Engineer: What surface of the target does this binder cover?

Analyst: A helix and neighbouring loops, with both hydrophobic and acidic side chains, on an AlpA family transcriptional regulator from Pseudomonadota. All structures and binding outcomes here are computed predictions, not measurements.

Engineer: The target sequence is: MKQEPRVTPTFLRLKHIIGDNKKNIQPIIPVSKSAWWDGIKRGIYPKPIKLSENMTVWRSDDIQKLVDDIVEANFQ

The starting design, a 74-residue minibinder, is: SELRRLARELRRKRKNVDPEKLNRYAGQIVTAAEKIGKLNKKYNKAKSKREKRRYEREMEKYMREIIKLLDKAQ

Predicted structure:
């Protein structure tokens, strides 16, 4: 039986969203850093949360929804 | 059509993925989905049945790739 995920979201840093070739981190959303920030300005990517002056994160469930939205948008 | 059948299969398999494993393949899934979207635009603009059929077969190829990636994420 598949276990339902916990409701509490985790937080993702930038390099875990767009990937980092130097650290062999595969992207979830395969775009450049500039394209990622441009997409946030344009309202197509979720806004970050600043946990502190030097820690910016995104909710994992927001990123999961973005994946689903991109996939569904391309099946029209 | 075959594309509609594949889309239903994809949605079914999506419900059964492990979220952590999905993240491993999400980039490849998104890339393939965007290729399908670009092919769909070419399909809509194509004037010959032969070109439309070619684009449709290419979309099917990428949809099958996504299904394989979702299988890996189960």

What does R11Q do in the binder's first helix?

Analyst: Arg11 forms a salt bridge with target Glu72. With glutamine, predicted binding is far weaker, and the binder has no reliable placement. Losing the charge pair is the likely cause.

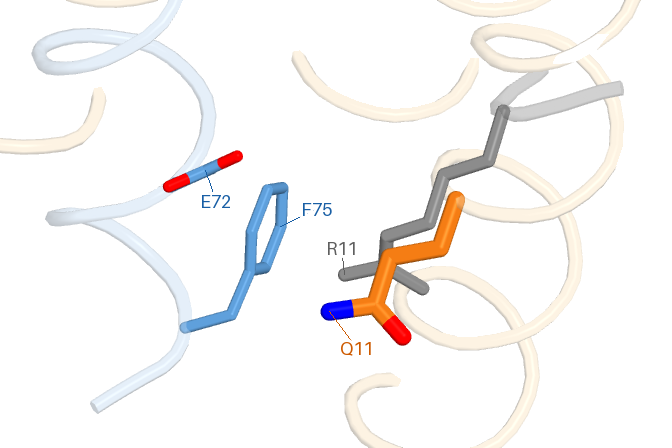
R11Q beside target Glu72 and Phe75, with the old side chain gray, the new one orange and target residues blue. The close-ups each come from a single predicted structure, whose polar contacts are dashed; some don't hold up in repeat predictions, and the text doesn't count them.

Engineer: And I36S, in the second helix?

Analyst: Ile36 rests against target Phe75. The mutation comes out behind in the prediction. Serine still meets the ring, but probably covers it less well, and binder Asn40 loses its hydrogen bond to the backbone of target Gln76.

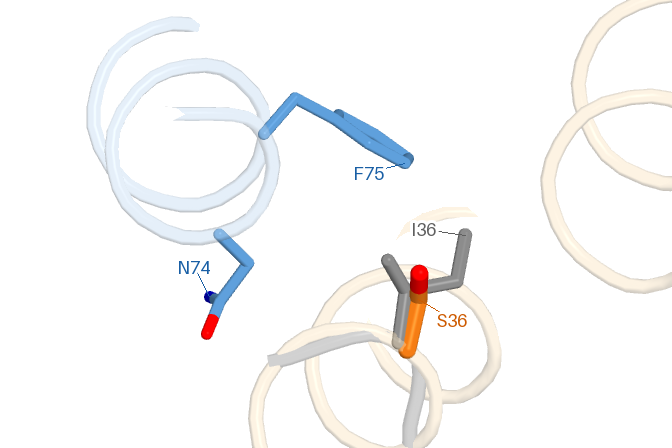
I36S beside target Asn74 and Phe75.

Engineer: What about reversing a charge on that helix with E34R?

Analyst: Glu34 only grazes target Ile70 and Asn74. Arginine is expected to help, and this becomes the best design so far. It hydrogen-bonds to the backbone of target Pro30, while binder Val30 gains contact with target Val67. A long hydrogen-bond donor seems to suit this loop.

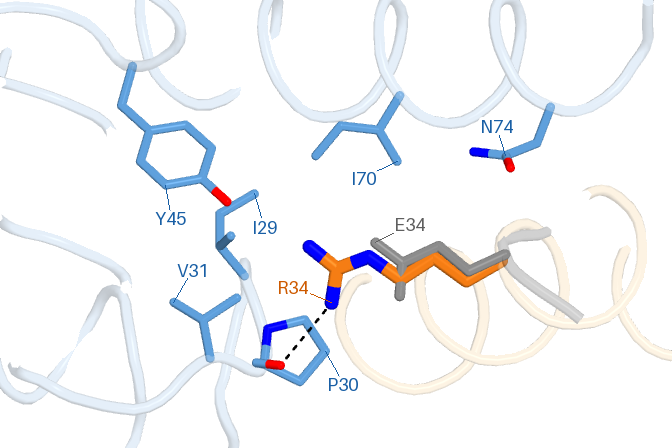
E34R with target Pro30, Ile70 and Asn74.

Engineer: With Arg34 carried forward, how does G27S fare?

Analyst: Gly27, in the second helix, shares a backbone-to-backbone hydrogen bond with target Pro27. Serine gives a much poorer predicted binder, with no dependable bound arrangement. Backbones this close may leave no room for a side chain.

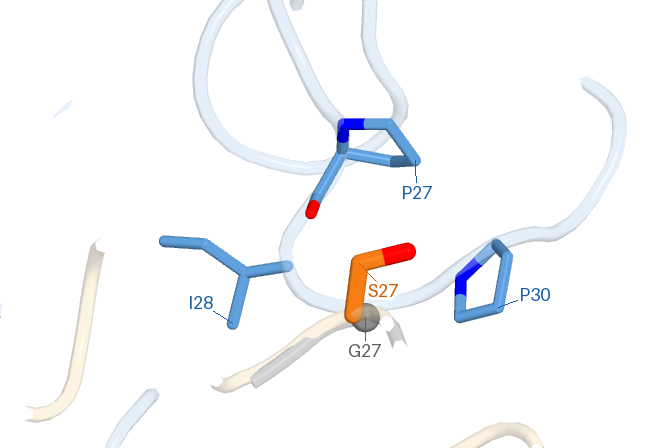
G27S beside target Pro27, Ile28 and Pro30.

Engineer: What happens with R11N?

Analyst: This replaces the arginine paired with target Glu72, and it underperforms badly in silico. Asn11 keeps no consistent contact with the target. Both neutral amides fall short here, suggesting that charge, reach or both matter.

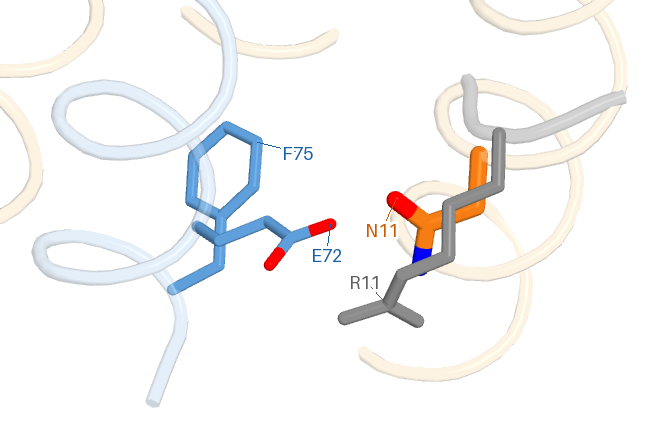
R11N near target Glu72 and Phe75.

Engineer: And T31S together with R34L?

Analyst: In the second helix, Thr31 brushes target Pro30, and Arg34 bonds to that proline's backbone. The pair comes out far behind in the prediction, and the binder's position is uncertain. Leucine's side chain cannot donate that hydrogen bond, which may contribute, but the trial doesn't separate the mutations.

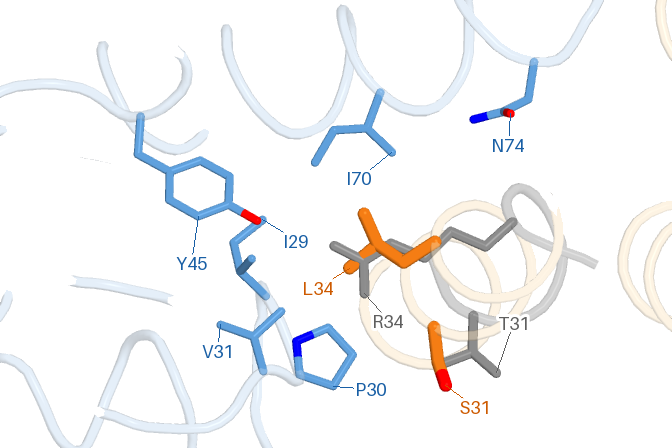
T31S and R34L with target Pro30, Val31 and Ile70.

Engineer: How about L22Y?

Analyst: Leu22, early in the second helix, lightly touches target Gln64. Predicted binding is weaker with tyrosine. It lies against target Gln64 and Val67 and hydrogen-bonds to target Asp68, and binder Ala26 also reaches that valine. However, binder Gly27 loses its backbone bond to target Pro27. The larger ring may shift the helix, costing more than the new contacts repay.

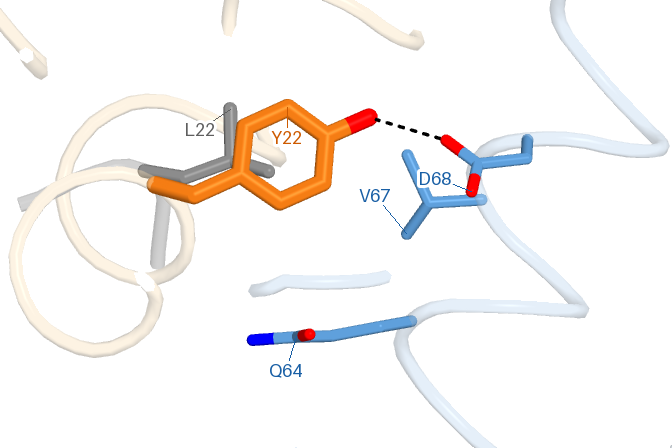
L22Y beside target Gln64, Val67 and Asp68.

Engineer: What do R24K and A33I do together?

Analyst: Both sit in the second helix, where Arg24 skims target Gln26 and Ala33 nestles against target Val71. The combination is expected to hurt greatly, and no convincing complex emerges. Branched isoleucine could crowd a space that fits alanine, though the lysine may share responsibility.

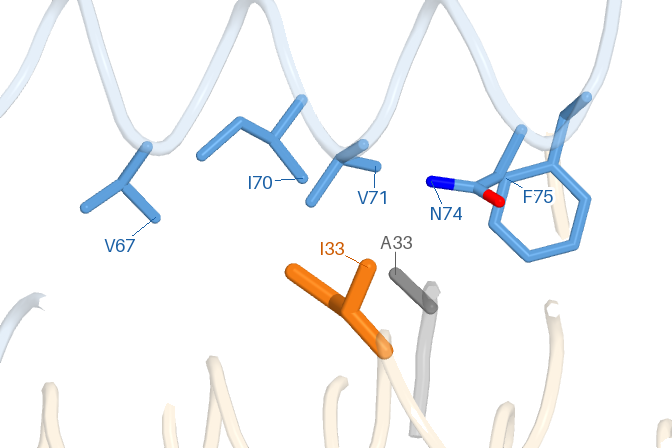
A33I with target Ile70, Val71 and Asn74.

Engineer: And M63L, in the third helix?

Analyst: Met63 leans on target Phe75. Leucine makes a far poorer predicted binder. It still touches the same ring, so the contacts don't explain the drop.

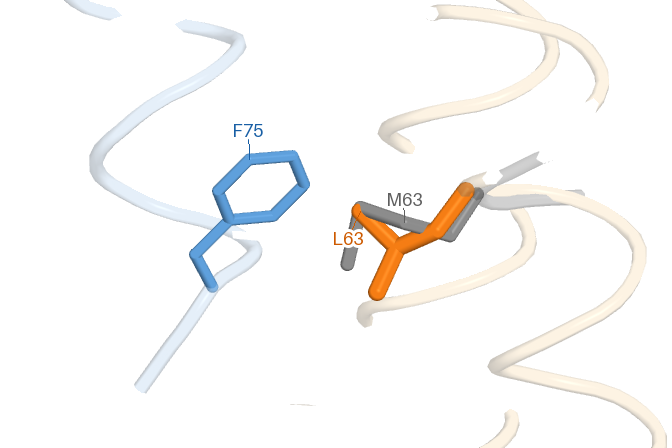
M63L beside target Phe75.

Engineer: What does A26Y do?

Analyst: Ala26, in the second helix, sits against target Ile28. Tyrosine falls far behind in the prediction, leaving the binder without a trustworthy placement. Its ring is probably too bulky for this close approach to the loop.

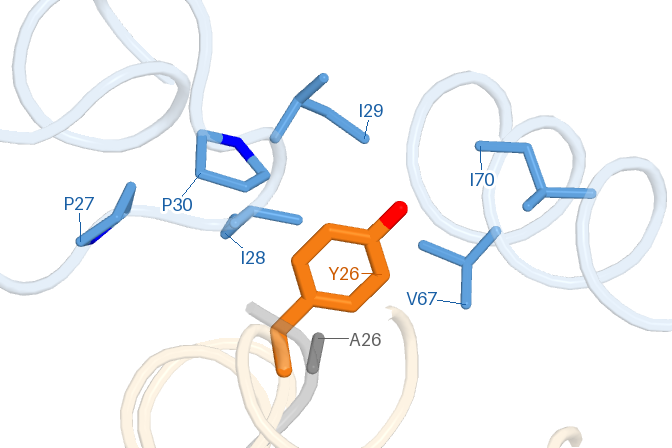
A26Y with target Pro27, Ile28, Pro30 and Val67.

Engineer: How does I66M fare?

Analyst: Ile66 contacts target Phe75 from the third helix. Predicted binding is much weaker with methionine, and the bound geometry is unresolved. Both residues are hydrophobic, so isoleucine's stiffer, branched shape may be what counts.

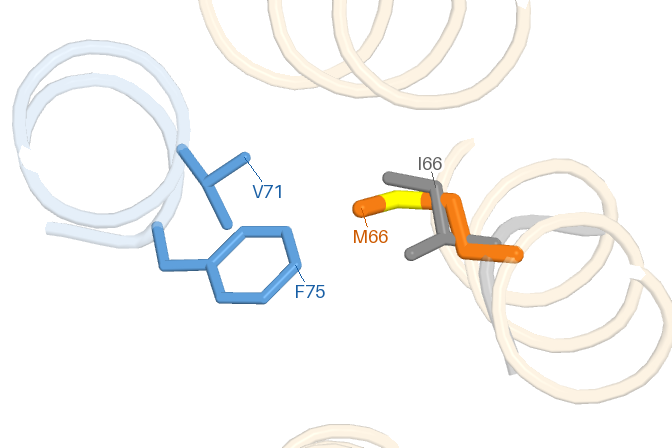
I66M near target Val71 and Phe75.

Engineer: What about A7K with N40Q?

Analyst: Ala7, in the first helix, has no lasting target contact, and Asn40, in the second, now just grazes target Gln76. The pair outperforms the best design so far in silico, so both join Arg34. Lys7 lies along target Phe75 and hydrogen-bonds to its backbone, while Gln40 rests against target Gln76. Longer side chains plausibly reach the end of the target chain better, but neither mutation can be credited alone.

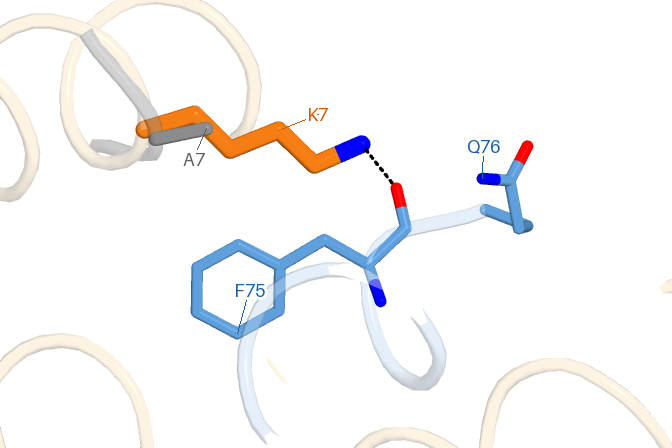
A7K beside target Phe75 and Gln76.

Engineer: On that design, what does R64K do?

Analyst: Arg64, in the third helix, makes no regular contact with the target. Predicted binding is essentially unchanged, and arginine stays. Lysine doesn't engage the target either, which fits a conservative swap outside the interface.

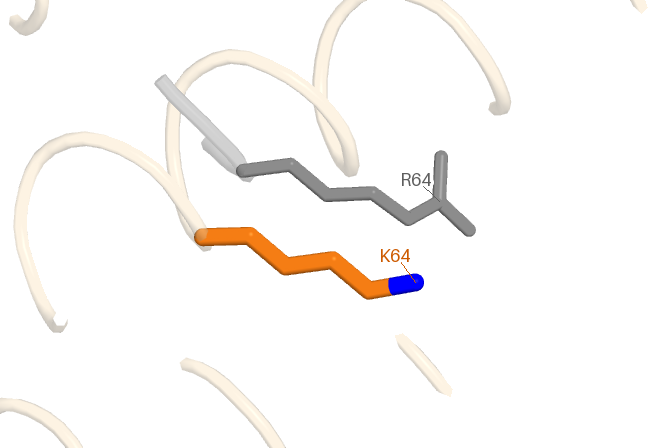
R64K, with no target residue close enough to be drawn.

Engineer: And L10Y?

Analyst: Leu10 meets target Phe75 from the first helix. Tyrosine comes out ahead in the prediction and is carried forward. It spans target Val71 and Phe75, although binder Val30 loses contact with target Ile70. The broader ring likely covers this hydrophobic patch more fully.

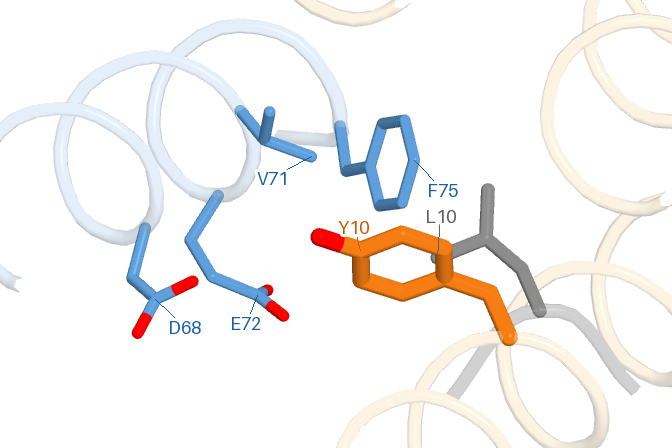
L10Y with target Asp68, Val71, Glu72 and Phe75.

Engineer: What happens with Y10I and R34M together?

Analyst: Tyr10 covers target Val71 and Phe75, and Arg34 bonds to the backbone of target Pro30. This variant underperforms by a wide margin in silico. Ile10 reaches only the phenylalanine, and Met34 touches target Ile70 instead of bonding to the loop. Either loss, or both, could account for the drop.

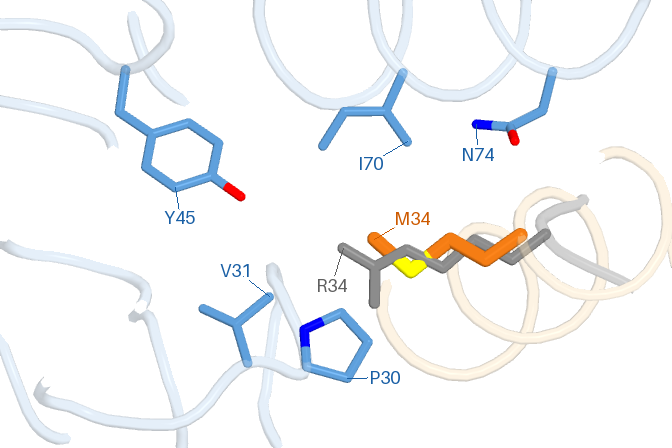
R34M with target Pro30, Tyr45 and Ile70.

Engineer: How about R14G?

Analyst: Arg14, in the first helix, forms a salt bridge with target Asp68. Glycine is expected to hurt. It has no stable target contact, and although binder Tyr10 gains a hydrogen bond to that aspartate, this apparently doesn't replace the charge pair. Glycine may also loosen the helix.

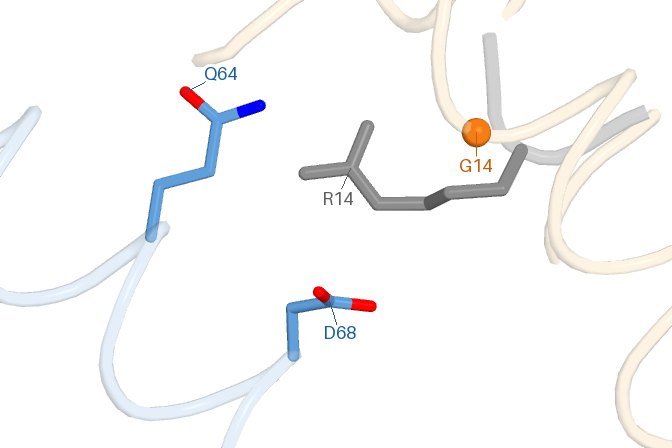
R14G near target Gln64 and Asp68.

Engineer: Which design is best overall?

Analyst: The one carrying A7K, L10Y, E34R and N40Q. It is a far better predicted binder than the start, with a confidently modelled interface. Its sequence is: SELRRLKREYRRKRKNVDPEKLNRYAGQIVTAARKIGKLQKKYNKAKSKREKRRYEREMEKYMREIIKLLDKAQ

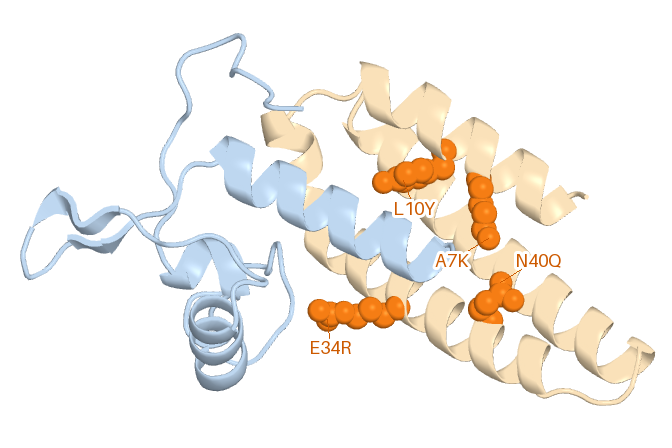
The whole final complex, with the target pale blue, the binder pale orange and side chains that differ from the start as orange spheres.

Engineer: So what does this target want from a binder?

Analyst: The predictions favor a well-fitted hydrophobic cover over target Val71 and Phe75, supplied by binder Tyr10, Ala33, Ile36, Met63 and Ile66. Shape seems to matter, since even leucine at 63 or methionine at 66 is strongly disfavored. At the edge of that patch, the longer binder residues Lys7 and Gln40 are favored as a pair.

They also favor long, positive side chains opposite the target helix's acids, with binder Arg11 facing target Glu72 and binder Arg14 facing target Asp68. Along the target loop from Pro27 to Pro30, they favor small residues at binder positions 26 and 27, and a long hydrogen-bond donor such as arginine at 34.

The changes to avoid in the binder are removing those arginines, putting a small polar residue at 36, and adding bulk at 22, 26 or 27, which may disturb the close fit against the loop.